# Editing a minibinder against a bacterial AAA family ATPase

The target is a bacterial ATPase of the AAA family, or possibly one domain of it, and the binder is an 84-residue minibinder.

Target sequence: MYQRHFAFTRLPFETLAETDELFESSARREAEARLGHLVELRGIGLLTGEVGSGKTTVCRRVAAQIHPGLHRVHYVSLTTGNVLDVYKEIAWELGLPIERSRATARQAIRSEISRLVTEAKQLPVLVIDEAHHLRNDVLEDLRLLTNFAMDAEQRLCLILVGLTELRRRLAMAMHESLSQRLVVRHHLTGLDRDEVDAYIKHRLRLSGCELPLFEAPAVEALFQSARGLPRQINRIAHYALSAAALQEAKTVNAEHLEQALEELRP

Starting binder: QFRIDDLGFSAEDKEILMRILERQFGPGAARNRLSIDEALDKRARNTNIKYLDEYVANPDDYTPEELRILEIFRDGVYAYQAAQ

The predicted pose of the binder on its target:
């Protein structure tokens, strides 16, 4: 409906942006730099952020940026279950035959990590997404998985990715050993006020609109309500465009934004 | 980049190959989100060739049709890895 009203070439806030169309935020750039450094250090790191902050996108961009001849990236997001369940998923990503016990799965994983480093000359980079679902015993076993040659060698880069609660869990005394091993801790924040305005203009431009379609009060209301999170900005902006189109408006004002927020209220 | 379609398998061949590989490696958590071609491509790119050689070396574990399919797959993985 509103696509025709505003003459958009595509829906500005519902179409996923291609990798080369992504808005460059200061927060995303810093997170990518921090994870790139983590890979260079061959360490254990933590990336946290709220739902919709773009954590997985950061990991995907880092994986695309590191040299594929020197690194082997593996991504795991099935993080519910016991130690064996998680080891089976890691083993599957490493191309290893199925094992029935924790001990044999662990040994097979460690042997393949060593083979990649010594024979293939590739550093394995293991990304565990949704890590806030990991049980405490799984977190401890993942820490031990990184320990080679009596902790004298670094053969695996481990990146734990999850919601903000994971950061608080790792600060607890029961995780002191893992927390002390984290060489990078980073929290992915939302867009700041100026970046929200630039983000809206960026998305509209990709859809063929160079006009300042969102009025300043509407942009401010959007920043306050979405708290800078791109997924929330997209959702609210979509409904605000619909409200403006139904009223045959030429711009999106604060009242359209208020109507969008009321429509999204449970 | 490895592509299972370059090996000339029928749809039935791909199903047989998938059953062999799932028996040995399991299906993986993402299997339901992948087409059979995508799953086979991912397995081939992730596989340790050592295990394919071990499976072919034990022909009594397979029917003649299964062994033919497995040997073609192994040779394709070898060719892909040699081109790297």
């Amino acid at each position: 409906m509103y696509q025709r009203h505003f003459a958009f070439t595509r829906l500005p806030f519902e179409t996923l942006a291609e990798t080369d169309e992504l808005f460059e935020s200061s927060a995303r750039r810093e997170a990518e730099a921090r994870l790139g450094h983590l890979v260079e250090l061959r360490g254990i790191g933590l990336l946290t952020g709220e739902v919709g902050s773009g954590k997985t996108t950061v990991c995907r961009r880092v994986a695309a940026q590191i040299h594929p001849g020197l690194h082997r990236v593996h991504y795991v997001s099935l993080t519910t279950g016991n130690v064996l369940d998680v080891y089976k998923e890691i083993a599957w990503e490493l191309g290893l035959p199925i094992e029935r016990s924790r001990a044999t799965a662990r040994q097979a994983i460690r042997s393949e990590i060593s083979r990649l480093v010594t024979e293939a000359k590739q550093l394995p980079v293991l990304v565990i997404d949704e890590a806030h679902h990991l049980r405490n015993d799984v977190l401890e076993d993942l820490r031990l998985l990184t320990n080679f040659a009596m902790d004298a060698e670094q053969r695996l880069c481990l990146i734990l990715v999850g919601l903000t609660e994971l950061r608080r869990r790792l600060a607890m005394a029961m995780h002191e050993s893992l927390s002390q091993r984290l060489v990078v801790r980073h929290h992915l924040t939302g867009l700041d006020r100026d970046e929200v305005d630039a983000y809206i203009k960026h998305r509209l431009r990709l859809s063929g609109c160079e006009l300042p379609l969102f009025e300043a009060p509407a942009v401010e209301a959007l920043f306050q309500s979405a708290r800078g999170l791109p997924r929330q900005i997209n959702r609210i902006a979509h409904y605000a465009l619909s409200a403006a189109a139904l009223q045959e408006a030429k711009t999106v004002n604060a009242e359209h934004l208020e109507q969008a927020l009321e429509e999204l209220r449970p | 980049q490895f592509r299972i379609d370059d090996l000339g398998f029928s749809a039935e061949d791909k199903e047989i190959l998938m059953r062999i590989l799932e028996r040995q490696f399991g299906p993986g958590a993402a299997r339901n989100r992948l087409s059979i071609d995508e799953a086979l491509d991912k397995r081939a790119r992730n596989t340790n060739i050592k295990y394919l050689d071990e499976y072919v070396a034990n022909p009594d574990d397979y029917t003649p049709e299964e062994l033919r399919i497995l040997e073609i797959f192994r040779d394709g993985v070898y060719a892909y890895q040699a081109a790297q």

The site centered on a target helix carrying E89, W92 and E93, and on the loop that follows it, G95, L96, P97 and I98. It offered charged groups, an aromatic ring, nonpolar surface and exposed backbone. All structures and binding outcomes here were computed, and none was tested by experiment. Each step edited the binder and was compared with the best design so far.

## Step 1: R43K/R45K/N46R

R43K/R45K/N46R was predicted to weaken binding greatly. In binder helix 2, R43 had rested against target W92, N46 had grazed the surface around target E93, and R45 had no lasting contact. The variant could not be placed reliably. A long arginine at 46 may have crowded the site, but no edit was tested alone.

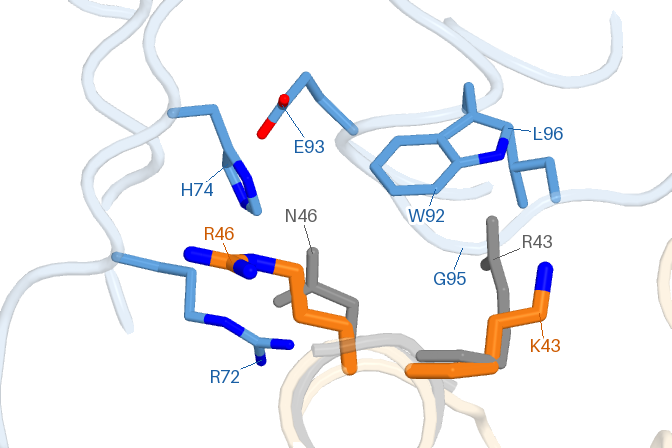
N46R and R43K overlaid on the earlier pose near target H74, W92 and E93, with old side chains gray, new ones orange and target residues blue. Dashes in these pictures mark polar contacts in a single prediction; the text counts only contacts that most of the models share.

## Step 2: Q24I/R43M

With Q24I/R43M, predicted affinity fell sharply. Q24, in binder helix 1, had formed a backbone-to-backbone hydrogen bond with target I98, while R43 lay against target W92. No dependable complex emerged. Isoleucine branches close to the backbone and might have disturbed that bond, although the two edits could not be separated.

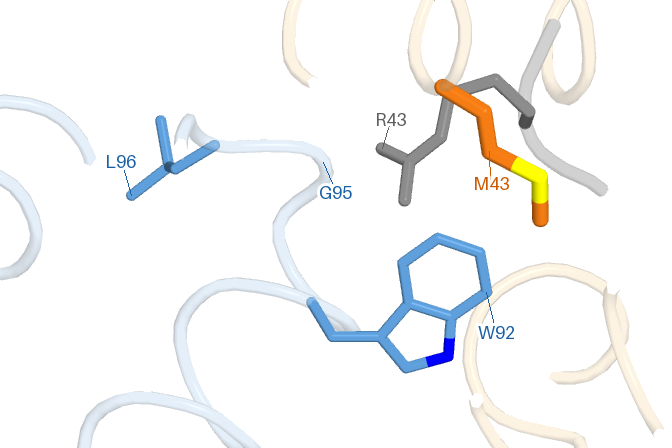
R43M beside target W92, G95 and L96.

## Step 3: N48E/Y51F

N48E/Y51F was predicted to be very damaging. The binder's loop residue N48 had hydrogen-bonded to target E112, and Y51, in helix 3, had covered target L96 and P97. The new binding geometry was uncertain. Glutamate could have been repelled by E112, and the loss of the tyrosine hydroxyl may also have mattered.

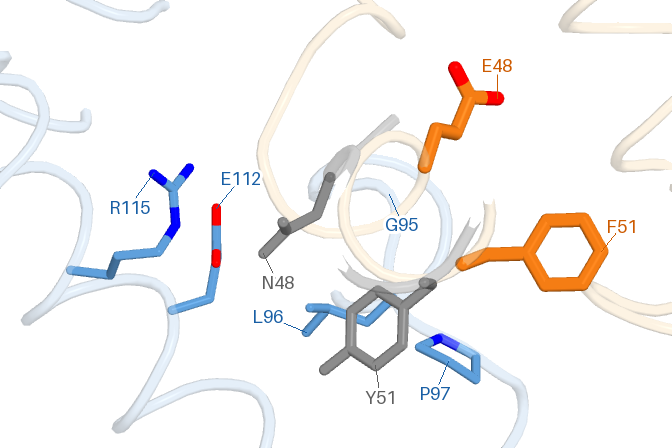
N48E and Y51F overlaid on the earlier pose near target L96, P97, E112 and R115.

## Step 4: N32R/Y55F/I72T

N32R/Y55F/I72T was predicted to strengthen binding. In binder helix 3, Y55 had only brushed target P97, whereas F55 packed against it, a natural pairing of nonpolar rings. Binder positions 32, in a loop, and 72, in helix 4, had no stable target contact before or after.

Elsewhere, binder T47 settled against target G95 and hydrogen-bonded to its backbone, while binder N48 lost its bond to target E112. Closer packing along the target loop may explain the gain, though no single edit could be credited. All three were carried forward.

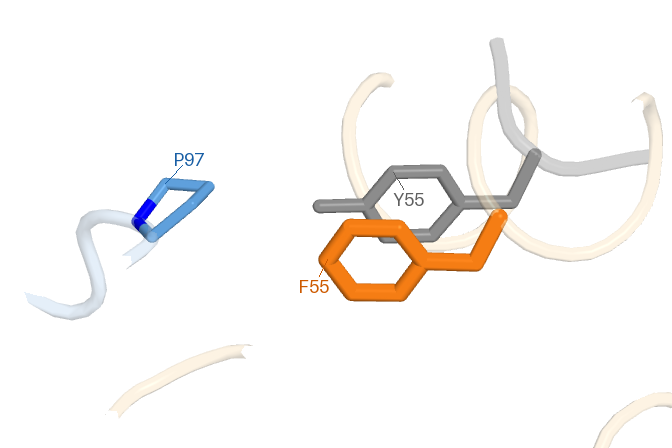
Y55F beside target P97.

## Step 5: Q24N/F25W/L34V

The Q24N/F25W/L34V variant was predicted to bind far more weakly. Next to Q24 and its backbone bond, binder F25 had lain across target G95, L96 and P97, while the binder's loop residue L34 had only skimmed target W92. The variant found no convincing position, possibly because tryptophan was too large for the space F25 filled.

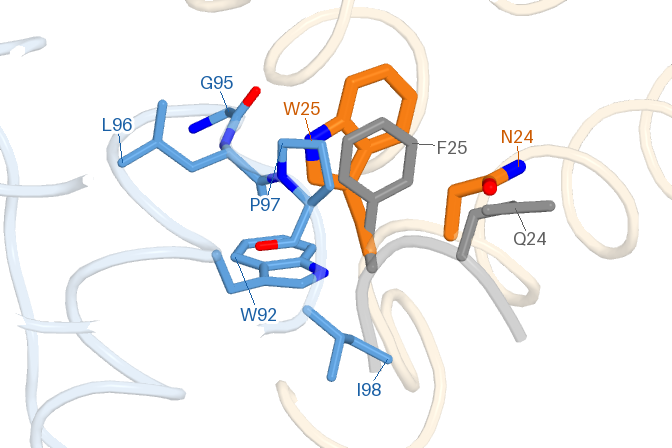
F25W and Q24N near target W92 and the G95 to I98 loop.

## Step 6: Q24M/E54K

For Q24M/E54K, the predicted effect was strongly negative, and no reliable complex was obtained. The old contacts did not explain this. Methionine has the backbone groups with which Q24 bonded to target I98, and E54, in binder helix 3, had no persistent contact with the target.

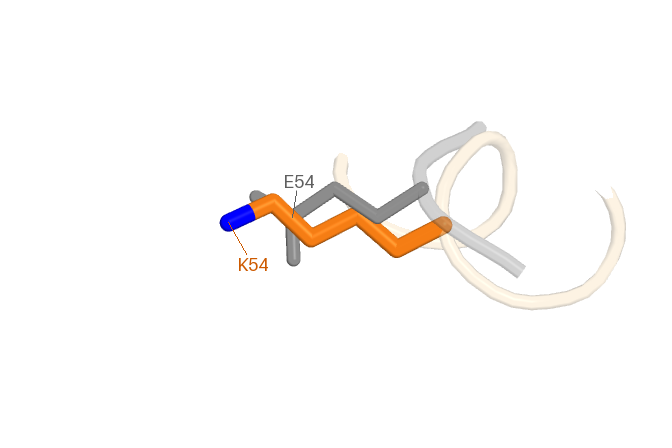
E54K overlaid on the earlier pose, with no target residue close enough to be drawn.

## Step 7: Q24R/K42N/N46Q

Predicted affinity dropped steeply with Q24R/K42N/N46Q. Besides Q24, this altered two contacts from binder helix 2: K42 had leaned on target W92 and formed a salt bridge with E93, and N46 had hydrogen-bonded to the E93 backbone. The variant's placement was unresolved. Neutral asparagine cannot form that salt bridge, one plausible cause.

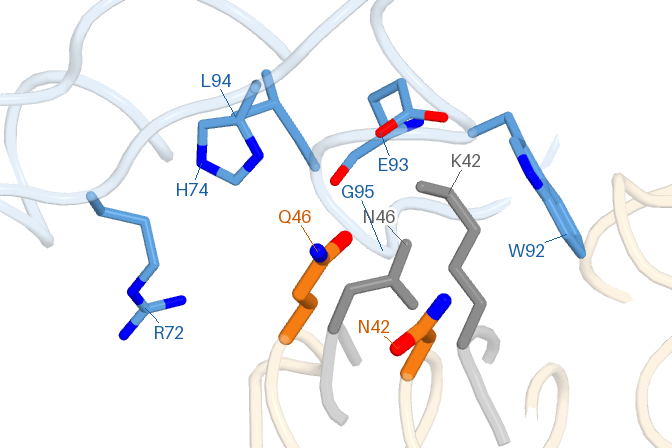
N46Q and K42N near target R72, H74, W92 and E93.

## Step 8: F25I/R45P

F25I/R45P was predicted to weaken binding severely. The edits removed the binder's aromatic ring from target G95, L96 and P97, and put proline into helix 2, where R45 had just reached target R72. No trustworthy arrangement resulted. Proline lacks the amide hydrogen that helices rely on, so distorted structure was as plausible as lost packing.

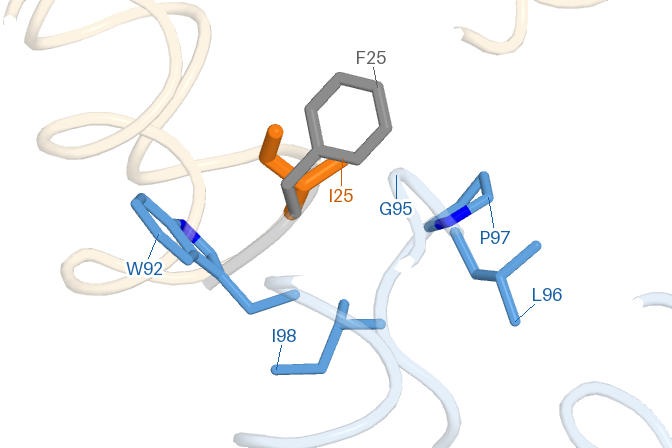
F25I overlaid on the earlier pose near target W92, G95, L96 and P97.

## Step 9: N46Q/Y51R

N46Q/Y51R had a large negative predicted effect and left the binder's position uncertain. Glutamine's extra carbon may have misaligned the amide that N46 presented to the target E93 backbone. Arginine also replaced the binder ring lying on target L96 and P97 with a flexible, charged chain.

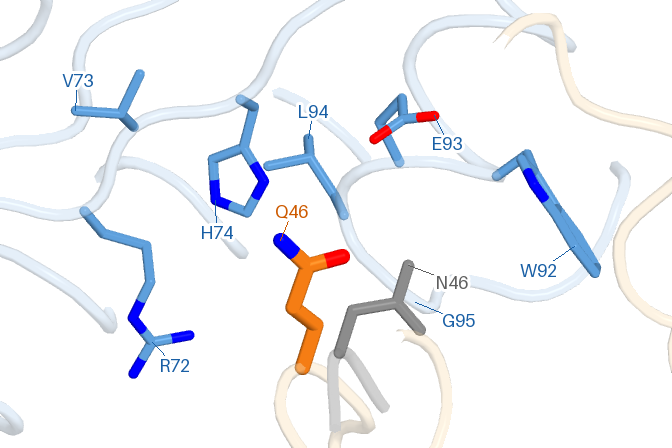
N46Q near target R72, H74, E93 and L94.

## Step 10: F25W/N46S/Y51I

F25W/N46S/Y51I was predicted to be highly damaging. Both binder rings on target L96 and P97 changed shape, and serine may have been too short to reach the target E93 backbone. No credible complex was found. The replacements at 25 and 51 were hydrophobic, hinting that shape mattered too.

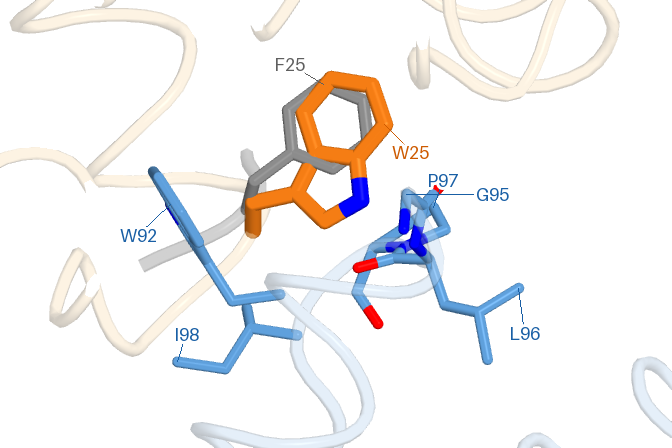
F25W overlaid on the earlier pose near target W92, G95, L96 and P97.

## Step 11: K42E/Y51F/F55Y

With K42E/Y51F/F55Y, the binder was predicted to bind much more weakly, and its placement became unreliable. Glutamate put a negative charge where K42 had paired with target E93, making repulsion a likely contributor. The other edits moved a hydroxyl between the two binder rings that touched target P97.

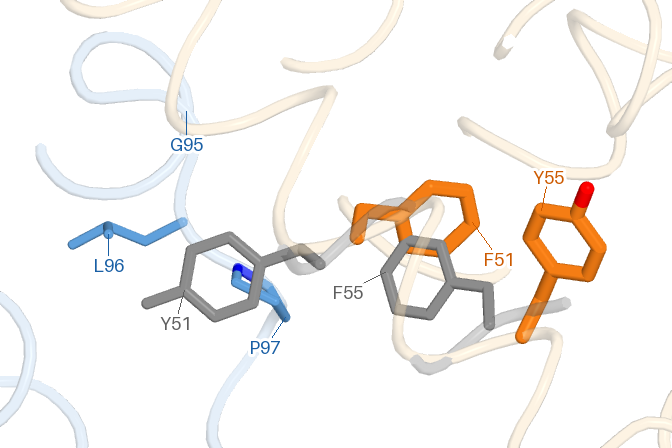
Y51F and F55Y overlaid on the earlier pose near target G95, L96 and P97.

## Step 12: T47I/N48T/F55G

T47I/N48T/F55G lowered predicted affinity greatly. The binder's loop residue T47 had packed against and hydrogen-bonded to target G95, N48 had made only glancing contacts, and F55 had rested on target P97. No well-defined complex remained. Isoleucine lacks threonine's hydroxyl, while glycine removes a ring and tends to loosen helices; either could have contributed.

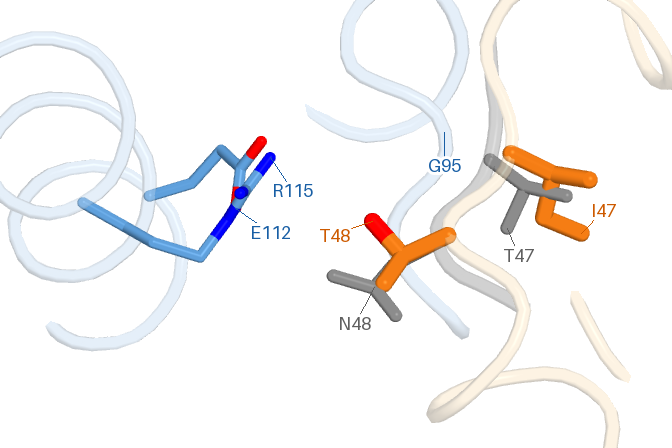
T47I and N48T overlaid on the earlier pose near target G95, E112 and R115.

## Step 13: Y51K/F55L

Y51K/F55L was predicted to weaken binding drastically. Both aromatic contacts from binder helix 3 to target P97 were replaced, and the variant could not be positioned with confidence. Lysine and leucine probably could not reproduce the broad surface of the rings.

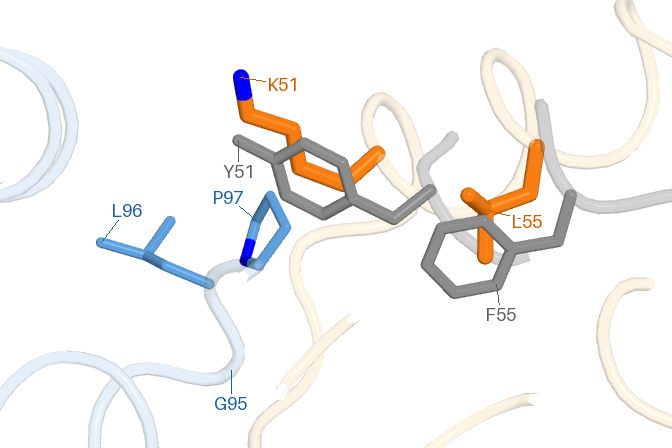
Y51K and F55L near target G95, L96 and P97.

## Step 14: G28A/F55Y

The predicted effect of G28A/F55Y was negative. In the binder's loop, G28 had grazed target E89 and W92, and A28 grazed only W92. Restoring tyrosine at 55 reduced the packing on target P97 to a light touch.

Binder N48 gained packing against target R115, but binder G26 lost its hydrogen bond to target W92, and T47 no longer packed against target G95. This partly reversed step 4, consistent with a preference for phenylalanine at 55, although alanine may also have strained the loop.

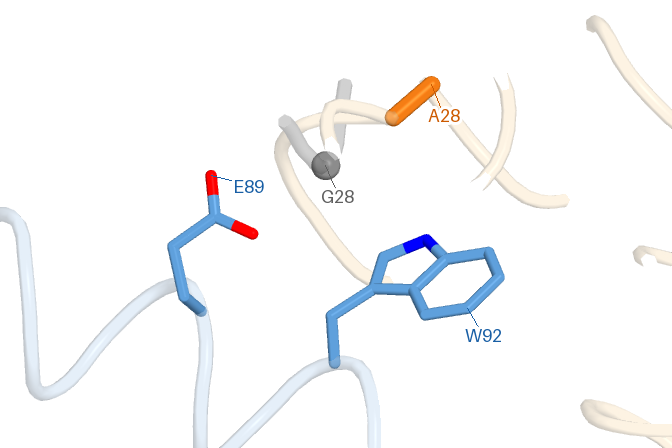
G28A beside target E89 and W92.

## Step 15: P27S/R43K/Y51R

Predicted affinity fell a long way with P27S/R43K/Y51R. The binder's loop residue P27 had lightly touched target W92, R43 had packed against W92 and bonded to its backbone, and Y51 had covered target L96 and P97. The new arrangement was unreliable. R43K and Y51R had each appeared in a variant predicted to be much weaker, but neither was isolated.

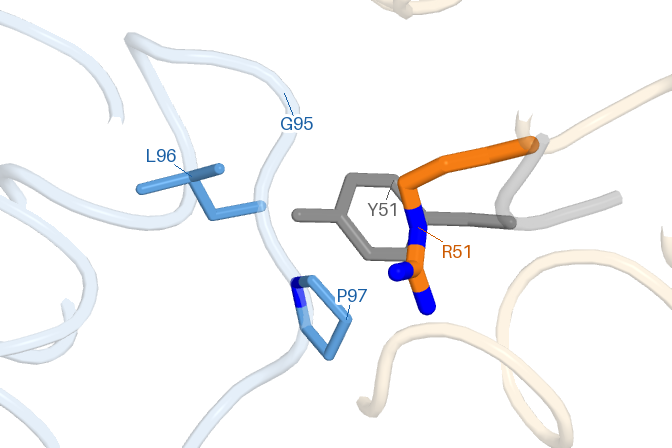
Y51R near target G95, L96 and P97.

## Step 16: Q24M/R43M

Q24M/R43M was predicted to be advantageous. Binder M24 kept the backbone bond to target I98 and added packing against P97. Binder M43 gave up arginine's hydrogen bond but packed against target G95 as well as W92. Flexible, nonpolar methionine plausibly suited both surfaces.

Binder R31 and R32 gained salt bridges to target E89, and R32 also lay against W92. Meanwhile, binder G26 and A29 lost their hydrogen bonds, and F55 lost its packing on target P97. Both edits were kept. Each had appeared in a variant predicted to be far weaker (steps 2 and 6), so their value apparently depended on the surrounding sequence.

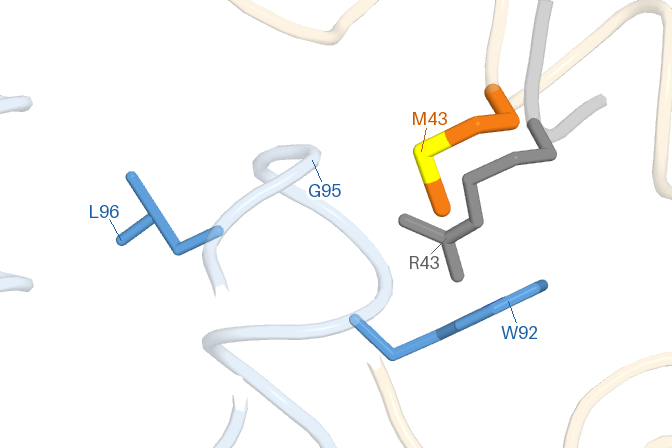
R43M beside target W92, G95 and L96.

## The resulting design

The best design overall carried Q24M/N32R/R43M/Y55F/I72T. It was predicted to bind far more tightly than the starting binder, with a confidently modelled interface.

Final binder: QFRIDDLGFSAEDKEILMRILERMFGPGAARRRLSIDEALDKMARNTNIKYLDEFVANPDDYTPEELRILETFRDGVYAYQAAQ

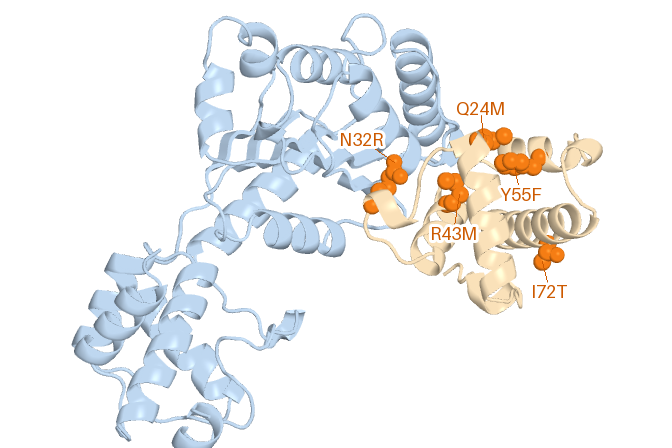
The whole final complex, with the target pale blue, the binder pale orange and side chains that differ from the start as orange spheres.

## What this target wants from a binder

The predictions favor nonpolar cover over target W92 and the G95 to P97 stretch, supplied by binder F25 and Y51 together with methionines at 24 and 43. Position 24 also pairs its backbone with target I98. Phenylalanine was favored at 55, although its packing did not persist.

Around that core, the predictions favor positive and small polar side chains. Binder R31 and R32 pair with target E89, and K42 with target E93. Binder N46 bonds to target R72 and the E93 backbone and rests on H74, while T47 bonds to the target G95 backbone.

They argue against replacing the rings at 25 and 51, removing the positive charge at 42, resizing N46, making T47 nonpolar, or putting proline or glycine into the contacting helices. Every step combined edits, so these cautions are inferences about individual positions.